# Substitutions in a nanobody against MPN domain-containing protein

The target is MPN domain-containing protein.

Target sequence: MRIRRLAFEAIQAHGAEGYPNEICGIMLGPLGQGERAVTEVRRARNIIVERSRDRYEIDPLDQIRIQREADAAGLDIVGYYHSHPDHPARASVFDTERAWAGYVYVIVSVENGKPVDANAFVAEKDGGPFHPDALEIT

Starting nanobody, numbered sequentially along the chain rather than by an antibody scheme: QVQLQESGGGLVQAGGSLRLSCTTSGFDFSSAVNSWFRQAPGEEREFVGRISLSGNRTRYADSVKGRFTISRDNAKNTFYLQMNSLKTEDTAVYYCAALDLLRFKHYWGQGTQVTVSS

Structure prediction before any mutation:
Amino acid sequence: MRIRRLAFEAIQAHGAEGYPNEICGIMLGPLGQGERAVTEVRRARNIIVERSRDRYEIDPLDQIRIQREADAAGLDIVGYYHSHPDHPARASVFDTERAWAGYVYVIVSVENGKPVDANAFVAEKDGGPFHPDALEIT
Amino acid sequence: QVQLQESGGGLVQAGGSLRLSCTTSGFDFSSAVNSWFRQAPGEEREFVGRISLSGNRTRYADSVKGRFTISRDNAKNTFYLQMNSLKTEDTAVYYCAALDLLRFKHYWGQGTQVTVSS
């Protein structure tokens, strides 16, 4: 995948601001671009209330709102991101089982309130397995 | 429940056309994003294209761009894949997928075989 520097920095800022809570959001890219090109991101609410450092669920109302905003802006949903507070930027079993084919997933590790690592993944099928996707910041 | 049923597959000669239909039930069609995928034997599942909620915005894989068109008919709860100028490389099982934005769930059809002969 490719992501603009400002969009990647916005993911990092979201992770840092939300620490120690797990945060999530949606990655957007222009229509007609190559598959996995991200130019903008949108924050979403994580509706998982359990104490977990490797679980998230995007609020469906945020998903719908962001899809409508993307349509109006000539953008498409390319994928999703979330943070792992004090945990590695590795996909958990929970992350893998909830993954959808055709989207890219970015995980940002935030240690002591600081973003320290990020990795991208694509699912072969819904529910995985995940394969690493090169994360290129442009 | 939720059902996605693909139809319109079959055998076609290279250069020919097929129109796939994906009839849906059990979810709010107007709140769903459609994607199409295909899988050839021994290959990974490949993204083909996606259509927005409004139906006015589409995205295609480079391998099918200009030849395939995705559309939707909200009155019939049906997604369509028009495939033109078919090549032998397009031979695959084609899958309809729907992302239900209200339930935040991804649904799949059973697939339909498309075979393009030379």

All structures and binding changes here are computed predictions, with no measurement to confirm them.

## 1. L to K at position 101

Substituting L to K at position 101 leaves the nanobody a weaker predicted binder. In CDR3, L101 rests against Q63, I64 and Q67 on a target helix. The lysine variant cannot be placed reliably, so its contacts are unknown, but a charge probably suits this snug site poorly. The starting design remains the template, the best design so far, on which the next trial builds.

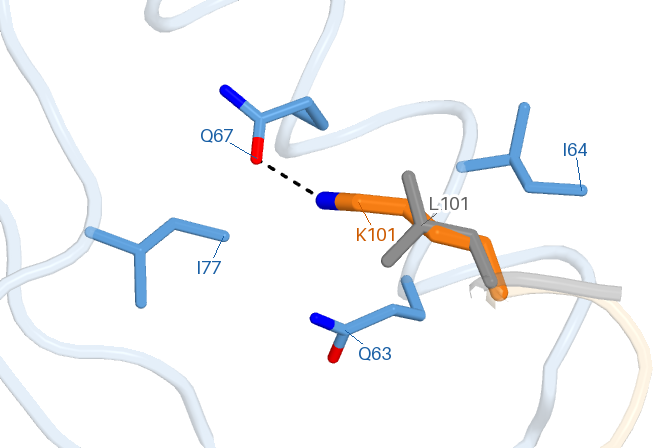
L to K at position 101, with the old side chain gray, the new one orange, and target Q63, I64, Q67 and I77 blue. Dashes in these pictures mark polar contacts in a single prediction; a bond that most other predictions lack is treated as absent in the text.

## 2. F to Q at position 104

This trial tests F to Q at position 104; modelled binding rises. The CDR3 phenylalanine lies against target I58, Q63, Y80 and W100. Glutamine keeps W100, meets P60 and hydrogen-bonds to the backbone of I58. A polar partner for that loop backbone may be worth more than the ring's packing. Q104 joins the template.

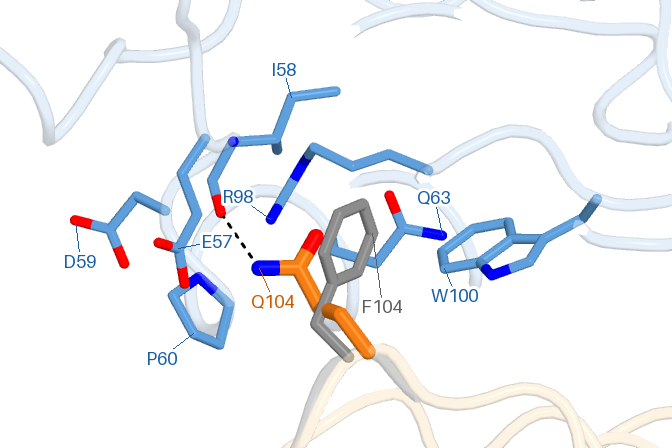
F to Q at position 104, with target I58, P60, Q63 and W100.

## 3. L to E at position 102

With the template as the baseline, L to E at position 102 keeps predicted affinity about level. Both CDR3 side chains lean on target I64, glutamate presumably through its carbon stem. Binder F47 gains contact with target E35, and binder R59 bonds to the backbone of target G34 and E35, without net benefit. L102 stays.

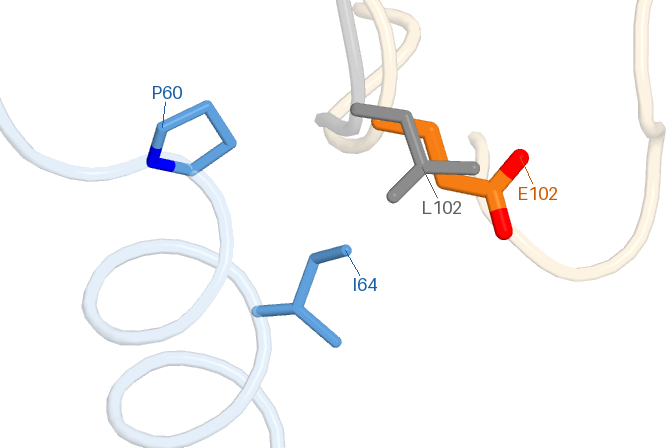
L to E at position 102, with target P60 and I64.

## 4. S to K at position 52

The variant with S to K at position 52 behaves as a compromised binder in the prediction. S52, in CDR2, only grazes target D71. Lysine lies along target D71 and D76 and hydrogen-bonds to the backbone of L75. Acidic neighbours ought to welcome it, so the cost may lie in accommodating a long side chain. The template keeps serine.

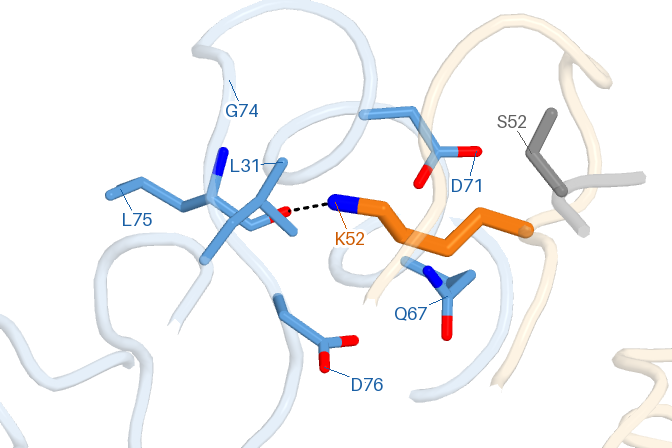
S to K at position 52, with target D71, L75 and D76.

## 5. S to Y at position 52

The predicted verdict on S to Y at position 52 is reduced binding. Where serine sits at the edge of target D71, tyrosine presses against D76 and hydrogen-bonds to the backbone of I77, both on a target strand. Tyrosine and lysine differ chemically but are both large, which suggests that room is limited. The template is unchanged.

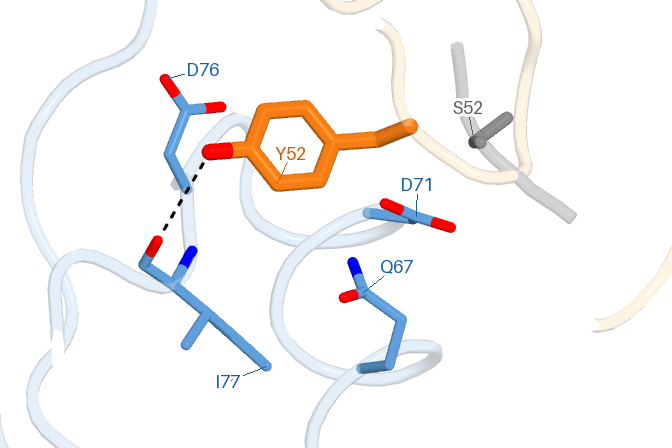
S to Y at position 52, with target D71, D76 and I77.

## 6. L to E at position 99

Changing L to E at position 99 is predicted to leave a far weaker binder. L99, in CDR3, nestles against the rings of target W100 and Y103. No dependable arrangement emerges for the glutamate variant. A likely reason for the loss is that a carboxylate sheds water at great cost, which an aromatic patch cannot repay. L99 is retained.

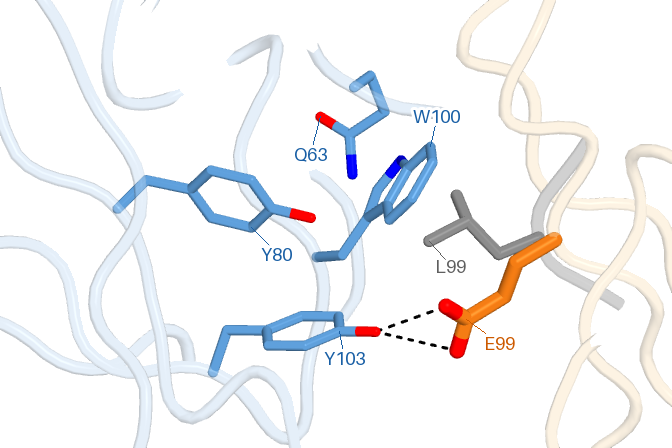
L to E at position 99, with target Q63, Y80, W100 and Y103.

## 7. L to Q at position 53

This trial tests L to Q at position 53; computed binding drops. The CDR2 leucine skims R68 and D71 on the target helix, whereas glutamine settles against Q67. These contacts do not explain the loss. The template keeps leucine.

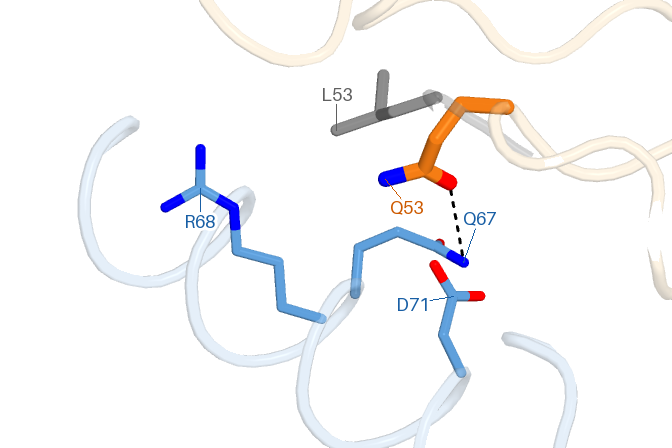
L to Q at position 53, with target Q67, R68 and D71.

## 8. S to H at position 52

Relative to the template, S to H at position 52 lowers predicted affinity. Serine hardly reaches target D71, while histidine contacts and hydrogen-bonds to both D71 and D76. Extra bonds need not pay for themselves, and crowding or the burial of polar groups may outweigh them here. S52 stays.

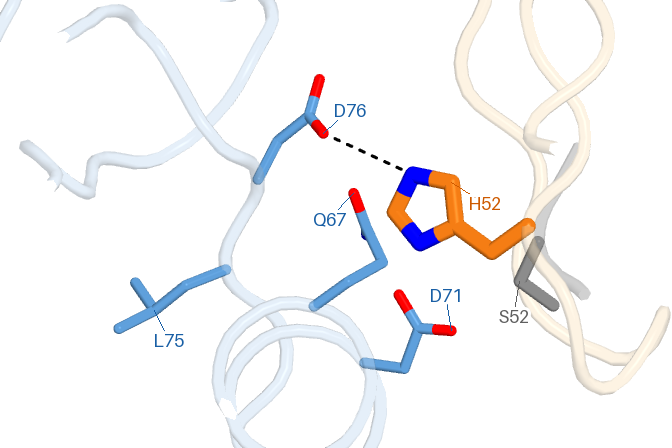
S to H at position 52, with target Q67, D71, L75 and D76.

## 9. L to V at position 102

The variant with L to V at position 102 is modelled as roughly equivalent to the template. Leucine rests on target I64, and the shorter valine only brushes P60 and I64. Since glutamate is also tolerated, this contact seems to contribute little. L102 is kept.

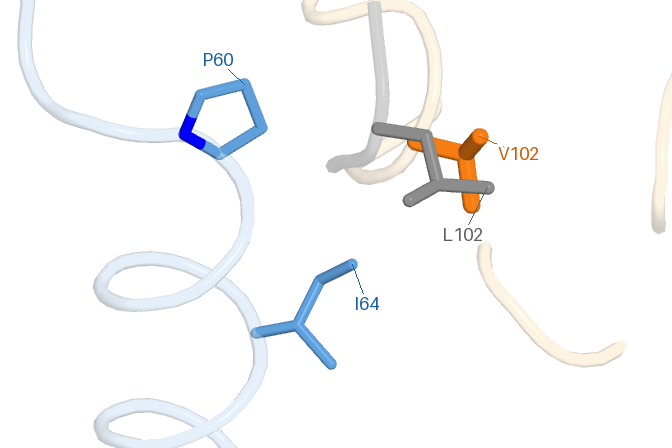
L to V at position 102, with target P60 and I64.

## 10. H to F at position 106

The computed verdict on H to F at position 106 is reduced binding. H106, in CDR3, sits against target W100 and D126 and hydrogen-bonds to the latter. Phenylalanine keeps both neighbours and adds target A101, but cannot form that bond. Covering a carboxylate while removing its partner probably accounts for the loss. Histidine remains.

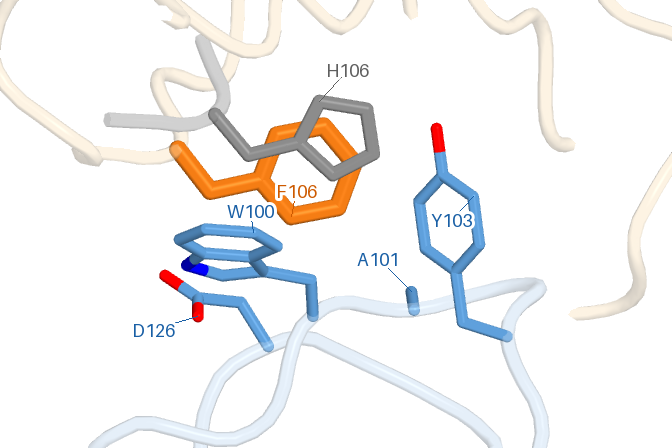
H to F at position 106, with target W100, A101 and D126.

## 11. T to V at position 58

Substituting T to V at position 58 leaves the nanobody a stronger predicted binder. The CDR2 threonine has no lasting contact with the target, and valine only just reaches target L31. Nearby, the backbone of binder L53 gains a hydrogen bond to target D71, and binder R59 bonds to the backbone of target P30. Exchanging a hydroxyl for a methyl may therefore act indirectly, by adjusting how CDR2 sits. V58 is carried forward.

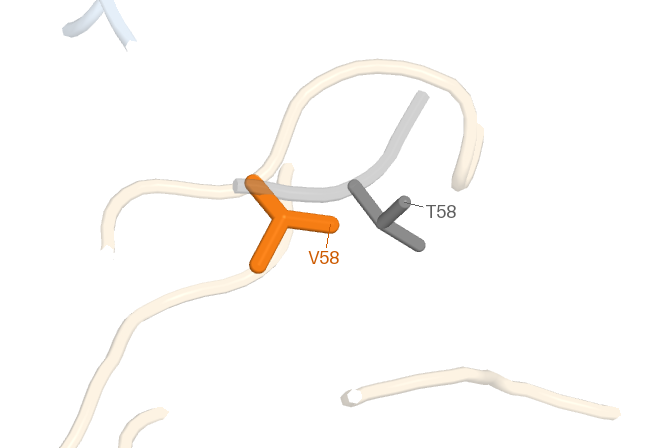
T to V at position 58, with no target residue near enough to be drawn.

## 12. V to F at position 58

This trial tests V to F at position 58; modelled binding falls. Like valine, phenylalanine makes only glancing contact with target L31, and the bond from binder R59 to the target P30 backbone disappears. The ring seems to unsettle its neighbour while adding no useful packing. V58 stays.

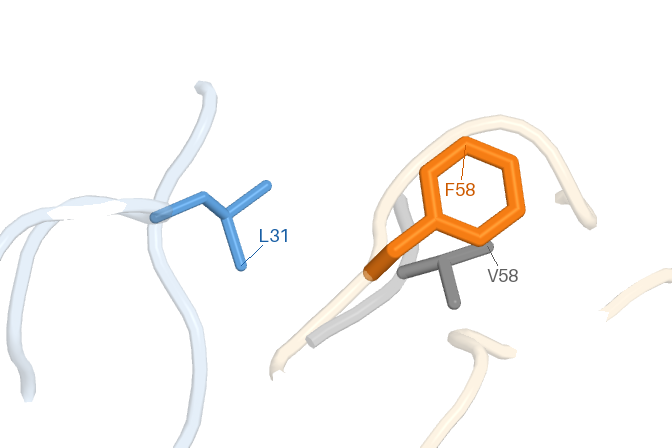
V to F at position 58, with target L31.

## 13. S to L at position 31

With the template as the baseline, S to L at position 31 raises predicted affinity. The binder's CDR1 serine scarcely meets target I64, whereas leucine makes firm contact with it. The gain plausibly comes from covering more of this hydrophobic side chain on the target helix. The substitution enters the template.

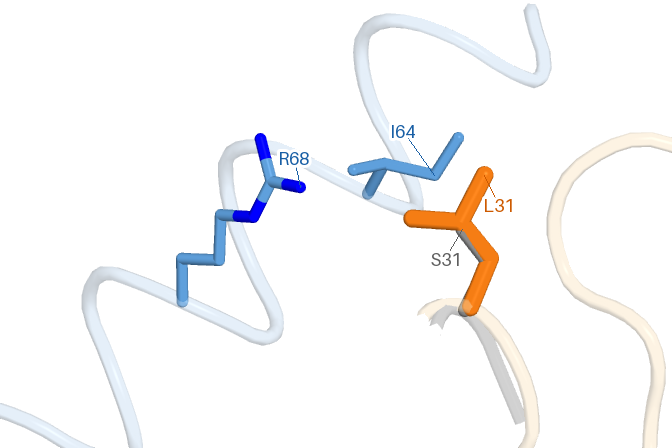
S to L at binder position 31, with target I64 and R68.

## 14. Q to F at position 104

The variant with Q to F at position 104 behaves as a severely compromised binder in the prediction. Restoring the ring gives packing against target I58, Q63 and W100, but removes the P60 contact and the I58 backbone bond. In CDR2, S52 loses a hydrogen bond to target D71, and S54 loses its packing there, although binder R50 gains a bond to target Y103. These distant effects suggest that the ring shifts the nanobody's seating. Q104 is retained.

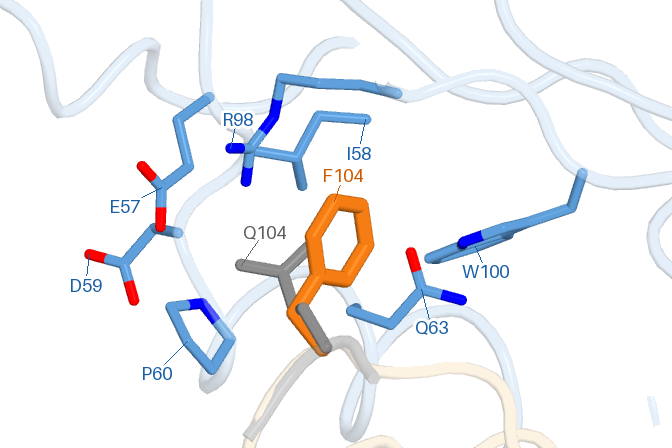
Q to F at position 104, with target I58, P60, Q63 and W100.

## 15. R to I at position 57

The predicted verdict on R to I at position 57 is improved binding. The CDR2 arginine lies across target L31, D71 and G74 and hydrogen-bonds to the D71 backbone. Isoleucine gives up D71, keeps L31 and G74, and adds D76, while binder R59 gains contact with target L31. A compact nonpolar side chain may fit this surface better than a long, flexible, charged one. I57 joins the template.

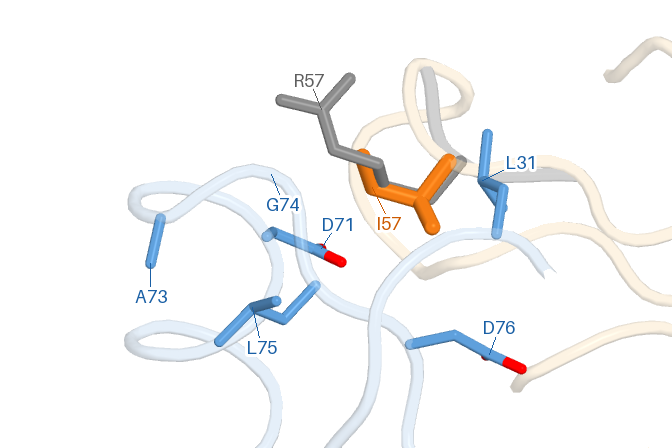
R to I at position 57, with target L31, D71, G74 and D76.

## 16. R to W at position 50

Changing R to W at position 50 is predicted to leave a much weaker binder. R50, in CDR2, forms a salt bridge with target D76, hydrogen-bonds to the backbone of I77 and G102, and lies against Y103. Tryptophan trades all of this for contact with target Q67, and binder I57 loses touch with D76. A rigid, neutral ring apparently cannot replace arginine's charge and spread of donors. R50 stays.

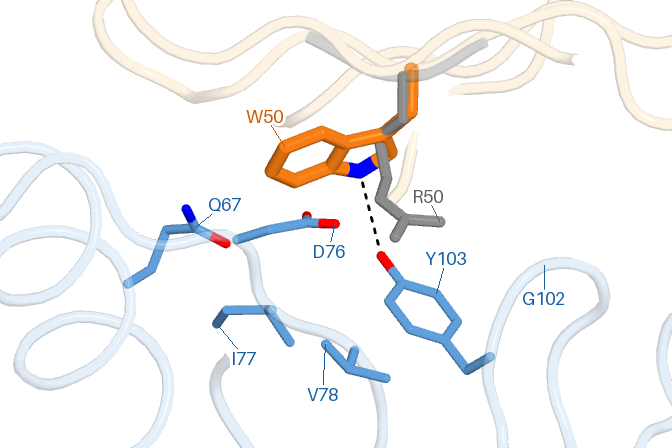
R to W at position 50, with target Q67, D76, I77, G102 and Y103.

## 17. H to R at position 106

This trial tests H to R at position 106; computed binding holds about steady. Arginine preserves the contact with target W100, replaces histidine's hydrogen bond to D126 with a salt bridge, and bonds to the A101 backbone. Set beside phenylalanine, this suggests that D126 needs a polar partner, with no clear bonus for a full charge. The template keeps H106.

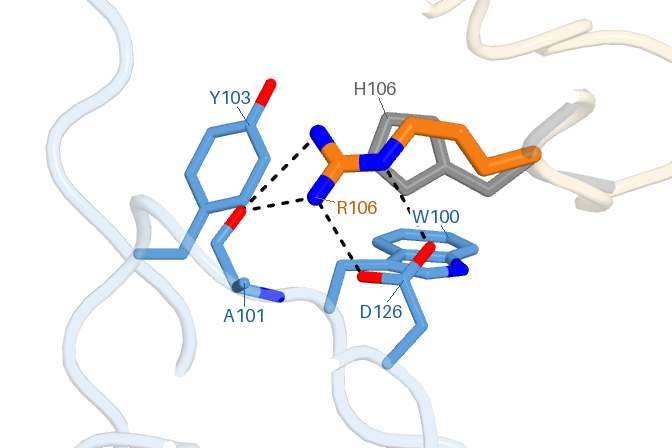
H to R at position 106, with target W100, A101 and D126.

## 18. S to R at position 52

Against the template, S to R at position 52 sharply lowers predicted affinity. In this template, serine hydrogen-bonds to target D71. Arginine forms a salt bridge with D71 and bonds to the target L75 backbone, but binder I57 loses its packing against target G74 and D76, as does binder R59 against D76. Bulk again seems responsible, here by prying neighbouring residues off the target. S52 is kept.

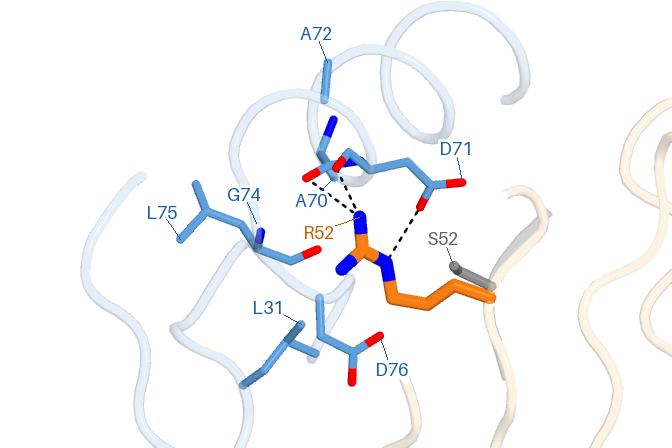
S to R at position 52, with target D71, G74, L75 and D76.

## The best design

The best design of the series carries S to L at position 31, R to I at position 57, T to V at position 58 and F to Q at position 104. It is predicted to bind far better than the start, and its interface is modelled with confidence.

Its sequence is: QVQLQESGGGLVQAGGSLRLSCTTSGFDFSLAVNSWFRQAPGEEREFVGRISLSGNIVRYADSVKGRFTISRDNAKNTFYLQMNSLKTEDTAVYYCAALDLLRQKHYWGQGTQVTVSS

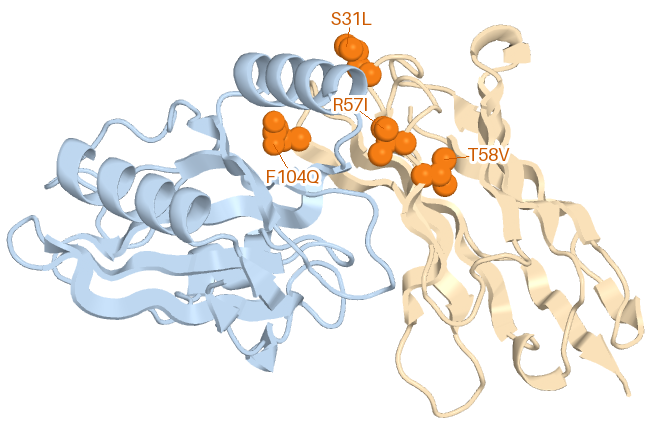
The whole final complex, with the target pale blue, the binder pale orange and the side chains that differ from the start as orange spheres.

## What this target wants from a binder

Around target D71 and D76, the predictions favor a closely seated CDR2. Binder R50 appears to anchor it through D76 and nearby backbone, and binder R59 also pairs with D76. Position 52 does best with serine, position 53 with leucine, and positions 57 and 58 with compact, branched nonpolar side chains.

On the target helix, the predictions favor leucines at binder positions 31 and 101, both against I64, while position 102 is tolerant. Around target W100, they favor leucine at binder position 99, glutamine at 104, and histidine or arginine at 106 to partner target D126. In the final model, Q104 rests against target P60 and W100 without its earlier bond to I58, so that bond may not be the whole reason for its advantage.

The substitutions to avoid, by these predictions, put charge at binder position 99 or 101, bulk at 52, glutamine at 53, tryptophan at 50, or phenylalanine at 58, 104 or 106. As position 52 shows, a side chain can gain contacts of its own and still lower predicted affinity, so the favored designs are those that also preserve the fit of its neighbours.